# Mutating a minibinder against an Mov34/MPN/PAD-1 family protein

A phenylalanine projected from one helix of the target, an Mov34/MPN/PAD-1 family protein from Pseudomonadota, with a 63-residue minibinder gathered around it. All structures and outcomes described here were computed, not measured.

Target: MTSRIFLLPDYRGRVLFDDRVLRHMYKYTQTRFWHCEAGGQLFSETPHESSVVVSVVSGPHLRDSRSRHNFVPDLTSATRDRQSQFSLGRHAVGLWHTHPEANPSPSNQDYETTWKYLEAFDGMMNGFLLVILGNYGNPFNMVVWMATTNKVDSWVKLTEA

Starting binder: SVLERSEKTAKYLEDKLGKKKGITVKLVPSDDGDSYYVELYDKDGNFIKEIPIENVGLFFFDK

Predicted starting complex, target first:
């Protein structure tokens, strides 16, 4: 397994997903009909650089709401993760979760959850990542969206390098 | 340290917001003393809002 790289729009740089981060997310892909959605947060020490390295992933947590078609993170657990990672020099740069289909796309709930994170940061971010893992592929199908506003039409699907 | 990281984060945020909107940023310790918030003030000195330091977004600030 190797890292995966996605290109930021307008030649702004790239997002690199560390192999360890990828292995963690792949562990939760919904390859069986009884698998529930899993998800969490993505962290980087370099959120402001042209090469954004995602080096830490959190979740799922025991108190998350998980079913085959739904993932809602426990807010207390999520806040604790952000505080812990901040104390270690890392910043939240996105969310990840799994879908029970091969070629995933964001649901309305995914948009709402991502937007709530953008709103909590009060427009201080120019972008926030939404990562969705599908249940098929080698490596597993992975879509990465950059969410910039509450206008879904303005979100950008990143190209894998 | 958490304090050093919080000071750097608050300064970074103020540098970005000051150039754009004239906003000042004040780092404030929580009542517990183990976490920090930033308070945002407009160019006239009016309080705008308070944000936990771990929620200050830095992604794409340097573009």
């Amino acid at each position: 397994m190797t890292s995966r790289i996605f290109l930021l729009p307008d030649y702004r740089g790239r997002v690199l997903f560390d192999d360890r981060v990828l292995r963690h997310m792949y562990k939760y892909t919904q390859t069986r009909f009884w698998h529930c959605e899993a998800g969490g947060q993505l962290f980087s020490e370099t959120p402001h650089e042209s090469s954004v390295v995602v080096s830490v992933v959190s979740g799922p947590h025991l108190r998350d709401s998980r079913s085959r078609h739904n993932f809602v993170p426990d807010l207390t657990s999520a806040t604790r993760d952000r505080q812990s990672q901040f104390s270690l020099g890392r910043h939240a740069v996105g969310l990840w979760h799994t879908h029970p289909e091969a070629n995933p796309s964001p649901s309305n709930q995914d948009y709402e959850t991502t937007w709530k994170y953008l709103e909590a940061f009060d427009g201080m971010m120019n972008g926030f990542l939404l990562v969705i893992l599908g249940n098929y592929g080698n490596p597993f199908n992975m879509v990465v969206w950059m969410a910039t506003t509450n206008k879904v039409d303005s979100w950008v699907k990143l190209t894998e390098a | 340290s958490v304090l050093e990281r919080s000071e750097k984060t608050a300064k970074y945020l103020e540098d970005k917001l000051g150039k754009k909107k004239g906003i000042t940023v004040k780092l404030v310790p929580s009542d517990d003393g183990d976490s920090y918030y930033v308070e945002l003030y407009d160019k006239d000195g009016n309080f705008i809002k308070e944000i936990p330091i771990e929620n200050v977004g830095l992604f794409f600030f340097d573009k």

That phenylalanine, the target's F86, met the binder's first helix and C-terminal loop. Farther along the loop, binder F59 lay among the target's strand residues V52, V93 and L129. Each candidate was made from the incumbent, the best design up to that point, and compared with it.

## S6→F/L58→Q/D62→N

Binder S6 grazed target F86, L58 rested on target P47 and H91, and D62 had no steady partner. The combination was a predicted loss for binding. No reliable pose emerged. Making the leucine polar may have cost a hydrophobic contact, but the mutations were not separated.

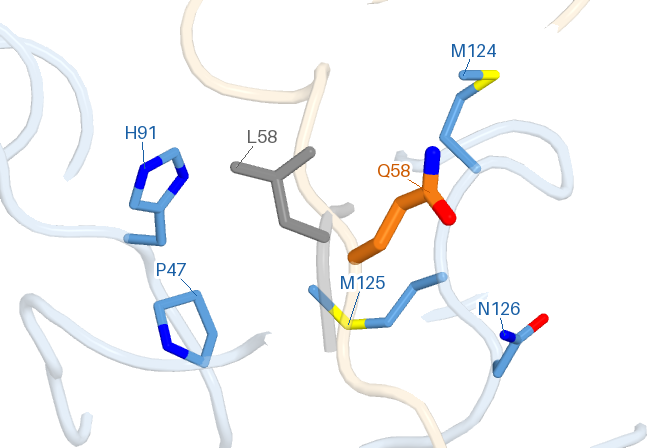
L58→Q near target P47 and H91, with the old side chain gray, the new one orange and target residues blue. In every panel, a dashed line is a polar contact in that particular model; the text follows the consensus of the predictions, so the two can differ.

## Y41→F/E54→Y

Binder Y41 had no steady target contact, while E54 lay along target R82, Q83 and F86, hydrogen-bonding to Q83. When these mutations were introduced, predicted binding improved, and the candidate became the incumbent. F41 stayed out of the interface, whereas Y54 covered the same helical residues and reached T79 too. A broad ring plausibly suited that surface, although F41 could have contributed indirectly.

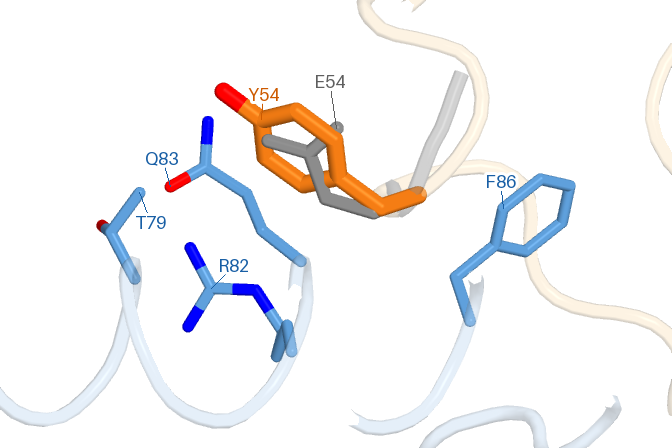
E54→Y beside target T79, R82, Q83 and F86.

## D62→H

Binder D62 now brushed target R12 and N126. The histidine variant was predicted to associate about as readily as the incumbent, which stayed. H62 touched target S50, and binder F60 gained a backbone hydrogen bond with target P47, with no evident net benefit.

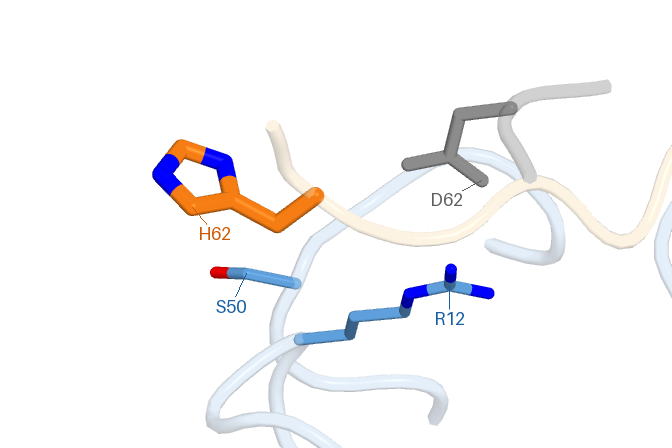
D62→H with target R12 and S50, the old binder laid onto the new pose.

## Y54→N/L58→T/D62→Q

Binder Y54 covered the target helix from T79 to F86, L58 met target P47 and H91, and D62 was peripheral. Together the mutations were a large predicted loss, and the complex could not be modelled confidently. Trading the ring and the leucine for small polar side chains probably removed too much buried surface.

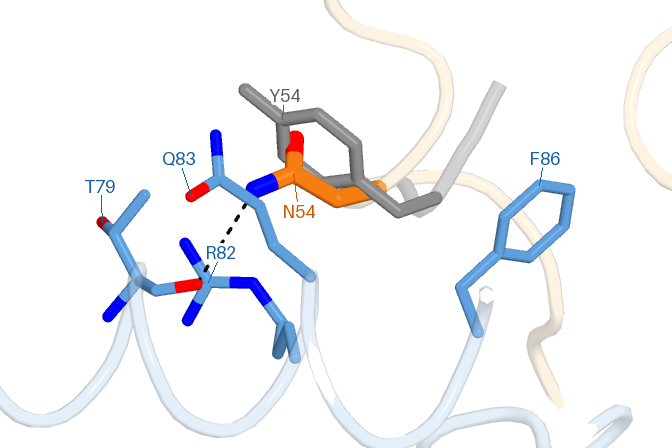
Y54→N near target T79, R82, Q83 and F86.

## G57→N

Binder G57 only skimmed target M124 and M125. With asparagine there, predicted binding improved, giving a new incumbent. N57 lay against target F121 and N126, hydrogen-bonded to N126 through its own backbone, and bonded to the backbone of G127. A short amide can satisfy exposed backbone groups, which likely helped fasten the two loops together.

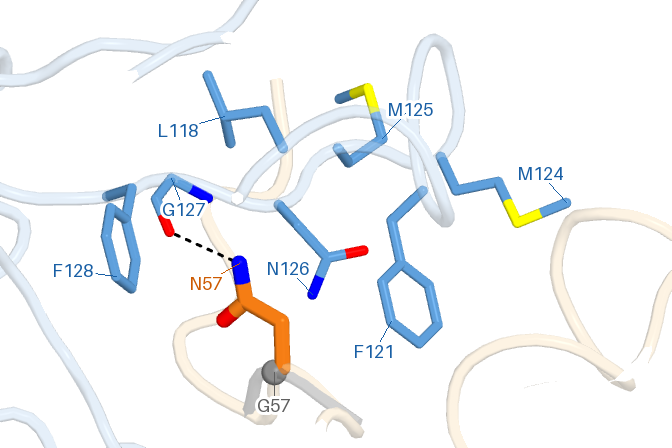
G57→N among target F121, N126 and G127.

## Y54→Q

Binder Y54 spanned target T79, R82, Q83 and F86. The glutamine variant was expected to associate less readily and was dropped. Q54, like the original glutamate, reached R82, Q83 and F86 but missed T79. This single mutation supported the idea that the ring's wider coverage mattered.

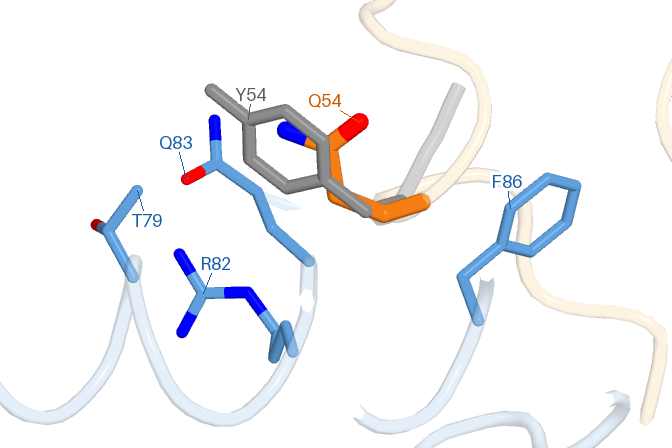
Y54→Q against target T79, R82, Q83 and F86.

## K49→F

K49, on a binder strand, touched target A120 and hydrogen-bonded to its backbone. K49→F was a predicted loss for binding. The ring shifted to target D122 and M124, and the bond disappeared. Phenylalanine has no side-chain donor and seemed a poor partner for this polar edge.

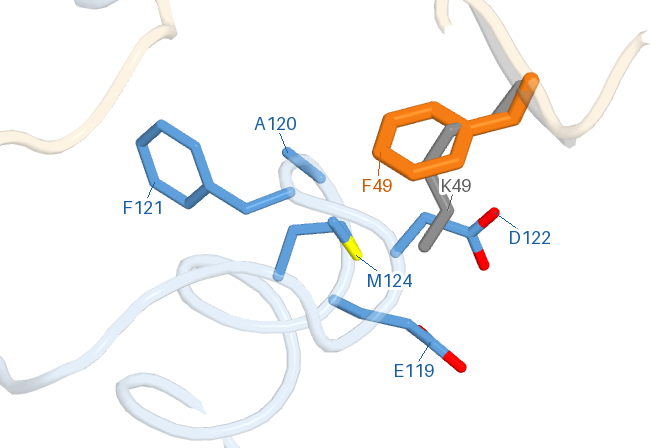
K49→F near target A120, D122 and M124.

## V2→I/I23→V/K49→L

Binder V2 grazed target F86 and S87, I23 touched target M124, and K49 bonded to target A120. Introducing these mutations weakened predicted binding. I2 settled against F86, but V23 lost M124, and L49 touched A120 without a hydrogen bond. Either loss might have outweighed the new contact.

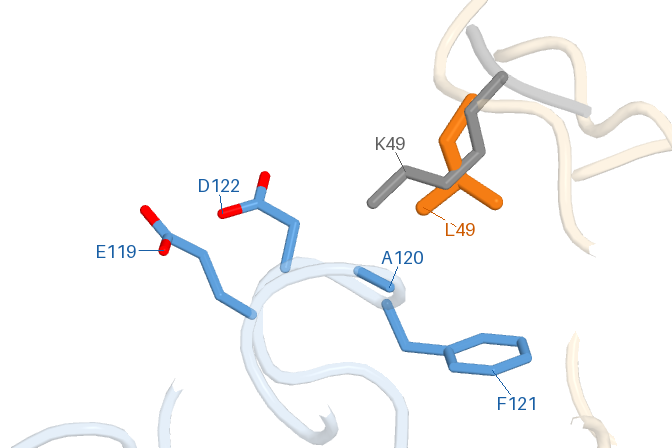
K49→L beside target A120 and D122.

## R5→Y/L13→Y/K49→I

Binder R5 lay over target F86, S87 and G89, bonding to the S87 backbone, while L13 met target F121 and K49 met target A120. The candidate was predicted to associate far less readily, with no dependable pose. The tyrosines may have crowded the helix face, and isoleucine could not supply lysine's hydrogen bond, but the cause remained unresolved.

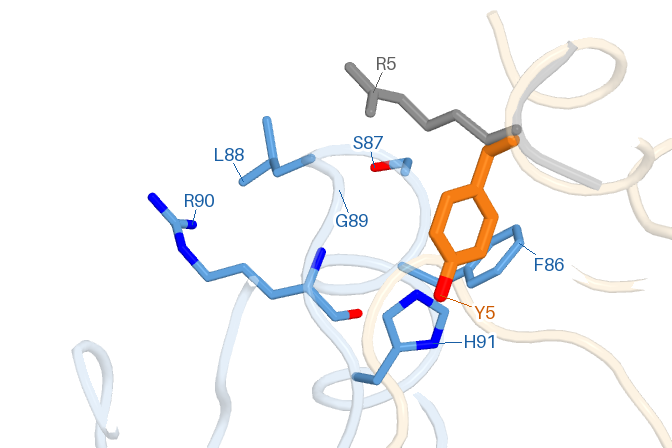
R5→Y near target F86, S87 and G89, the variant laid onto the earlier design's pose.

## V56→A/F59→W/F60→Y

Binder V56 lightly touched target H91 and F121, and F60 met target N126. Binder F59 nestled among target L8, V52, V93, L129 and M146, sharing a backbone hydrogen bond with G127. The set was a large predicted loss. W59 kept most of those neighbors but lost L8 and the bond, while A56 and Y60 made only glancing contact. The larger indole may have pushed the loop out of position, though it was not tested alone.

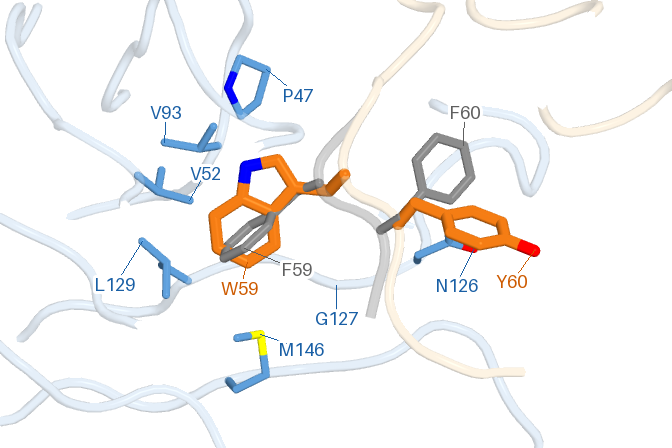
F59→W/F60→Y among target V52, V93, N126, G127 and L129.

## L13→A/F60→N

Binder L13 leaned on target F121, and F60 on target N126. With both replaced, predicted binding weakened. A13 touched target M124 instead, N60 barely reached the target, and binder F59 lost its backbone bond to G127. The smaller side chains probably gave the loop less support.

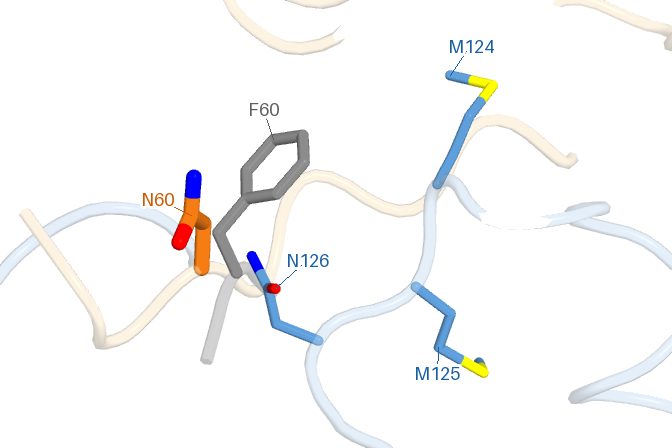
F60→N near target M124, M125 and N126.

## Y12→L/N55→Q/N57→M

Binder Y12 touched target H48, N55 hydrogen-bonded to target R82, and N57 bonded to target N126 and G127. This variant was expected to associate far less readily. L12 kept H48, Q55 touched target F121, and M57 met target F121, M125 and F128. The hydrogen bonds of both asparagines were gone, suggesting that nonpolar contact could not replace them.

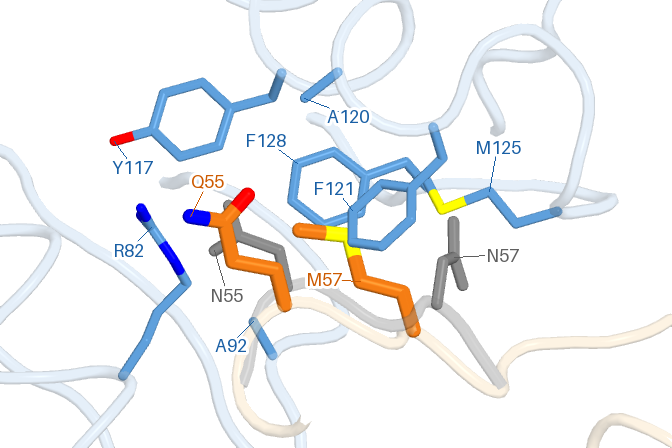
N55→Q/N57→M near target R82, F121, M125 and F128.

## K49→M

Binder K49 donated a hydrogen bond to the backbone of target A120. K49→M was a predicted loss. Methionine moved to target M124 and made no such bond. Because it is similarly long and flexible, the result pointed to lysine's charged tip as the useful feature.

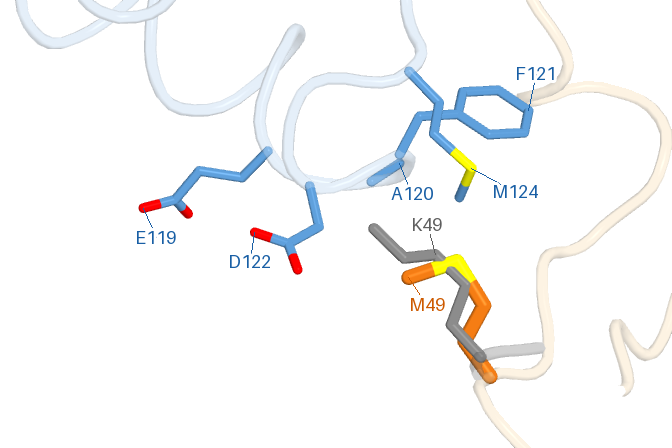
K49→M near target A120 and M124.

## I53→W

I53, in the binder's loop, sat against target F86. When tryptophan was introduced, predicted binding weakened sharply, and no trustworthy pose was found. The space beside F86 probably could not hold so large a ring.

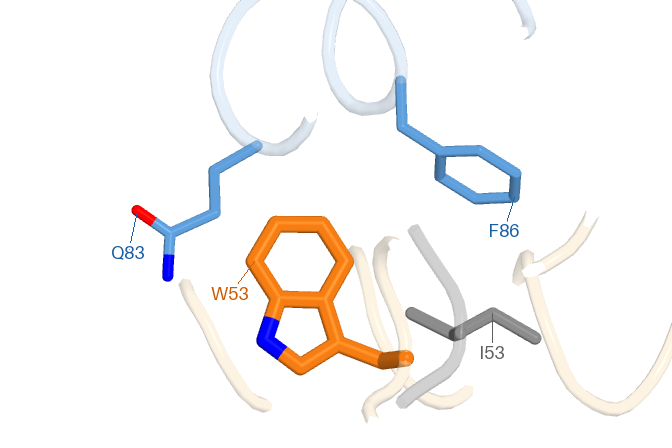
I53→W beside target Q83 and F86.

## K21→Q

Binder K21 touched target M124 and hydrogen-bonded to the G123 backbone. The variant was predicted to associate about as readily as the incumbent, which was retained. Q21 had no steady target contact, so this peripheral bond appeared dispensable.

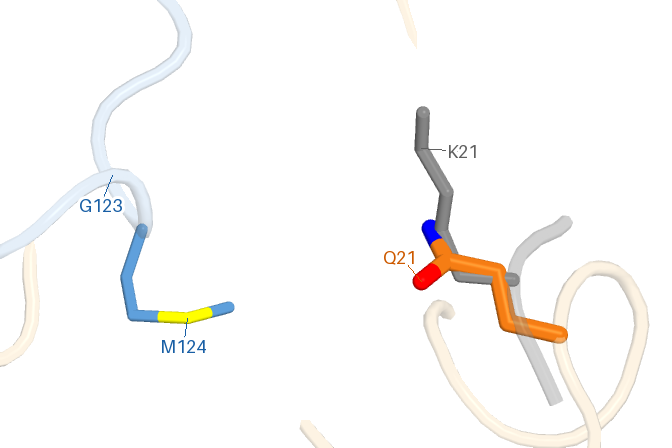
K21→Q near target G123 and M124.

## K49→Y/V56→A

Binder K49 bonded to target A120, and V56 skimmed target H91 and F121. The pair was a large predicted loss, although Y49 preserved the bond and A56 skimmed the same residues. Binder T9 and F61 lost contacts elsewhere, but the local contacts did not explain the drop. V56→A had now appeared in two poor candidates, hinting that valine helped shape the loop.

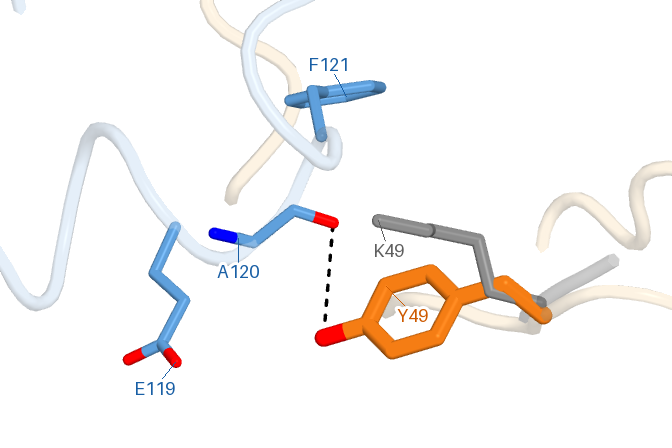
K49→Y beside target E119, A120 and F121.

## L17→F/I53→L/F61→Y

Binder L17 met target M124, and I53 met target F86. Binder F61 touched target P9, R12 and T148, with a backbone bond to M125. With these mutations, predicted binding was greatly weakened. F17 and L53 kept their partners, and Y61 formed hydrogen bonds to target D10 and N126. However, binder R5 and T9 lost F86, so the helix may have been displaced at a cost the new bonds did not repay.

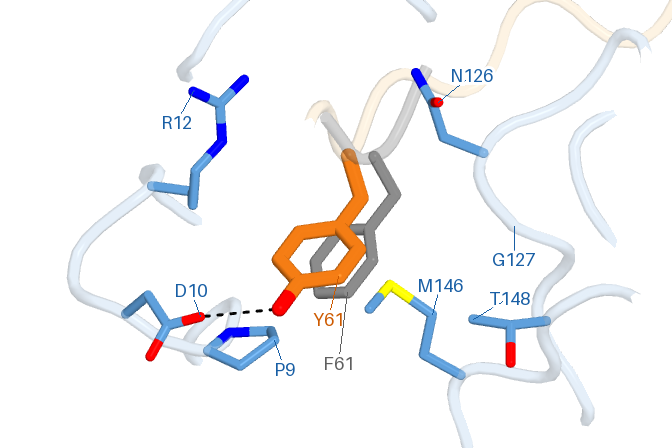
F61→Y among target P9, D10, R12 and N126.

## R5→I/K8→R/Y12→I

On the binder's helix, R5 covered target F86, S87 and G89, K8 had no steady partner, and Y12 met target H48. The variant was predicted to associate more readily and became the incumbent. I5 kept arginine's neighbors without its hydrogen bond to S87, R8 grazed G89, and I12 kept H48. Binder S6 gained contact with target F86, and F59 with target F128. Compact hydrophobic side chains may have seated the helix better, though no single mutation could be credited.

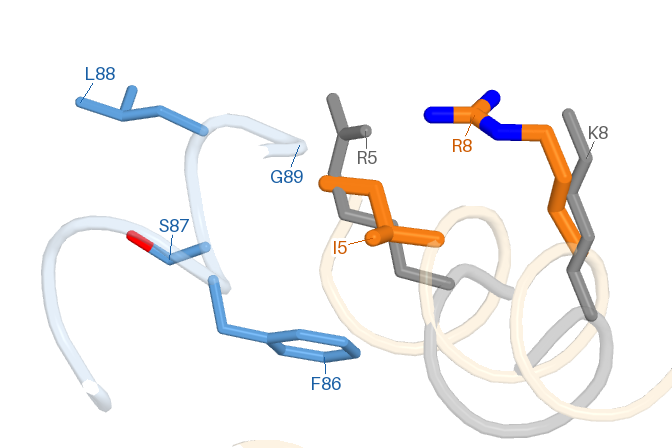
R5→I/K8→R near target F86, S87, L88 and G89.

## R8→F/L17→K/F60→E

Binder R8 grazed target G89, L17 rested on target M124, and F60 lightly touched target R12, P47, M125 and N126. The combination was a large predicted loss and yielded no credible pose. Placing charges where hydrophobic side chains had been, particularly beside M124, was a plausible cause.

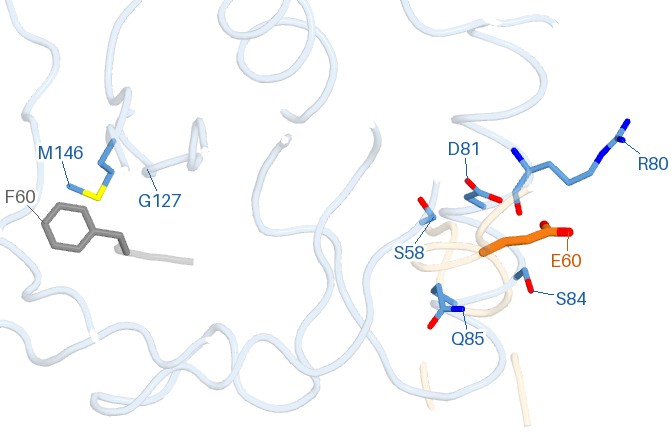
R8→F/L17→K/F60→E seen at position 60, with target G127 and M146 among the residues drawn and the variant laid onto the earlier design's pose.

## The final design

The best design carried R5→I/K8→R/Y12→I/Y41→F/E54→Y/G57→N. Its predicted binding was far better than that of the start, and its interface was modelled with confidence.

Final binder: SVLEISERTAKILEDKLGKKKGITVKLVPSDDGDSYYVELFDKDGNFIKEIPIYNVNLFFFDK

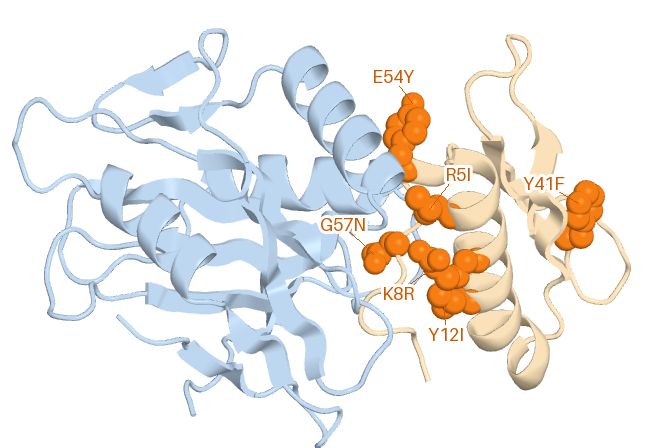
The final complex, with the target pale blue, the binder pale orange and the side chains that differ from the start as orange spheres.

## What this target wants from a binder

The predictions favored close, modestly sized side chains around target F86, supplied by binder I5, S6, T9 and I53, with an aromatic ring at binder position 54 reaching along the helix to T79. They also favored keeping binder F59 in the hydrophobic pocket by target V52, V93 and L129, L58 against target P47 and H91, and L17 against target M124, although these positions were only changed in combinations.

The preferred polar residues were asparagine at binder position 57, bonding to target N126 and G127, and lysine at 49, which in the final model bonded to the backbone of target D122. Binder N55, facing target R82, also looked worth keeping. Binder positions 21 and 62 each tolerated a substitution.

The predictions argued most directly against tryptophan at binder position 53, glutamine at 54 and nonpolar replacements at 49. Combined mutations further cautioned against enlarging F59, shrinking V56, or making positions 17, 58 and 60 polar.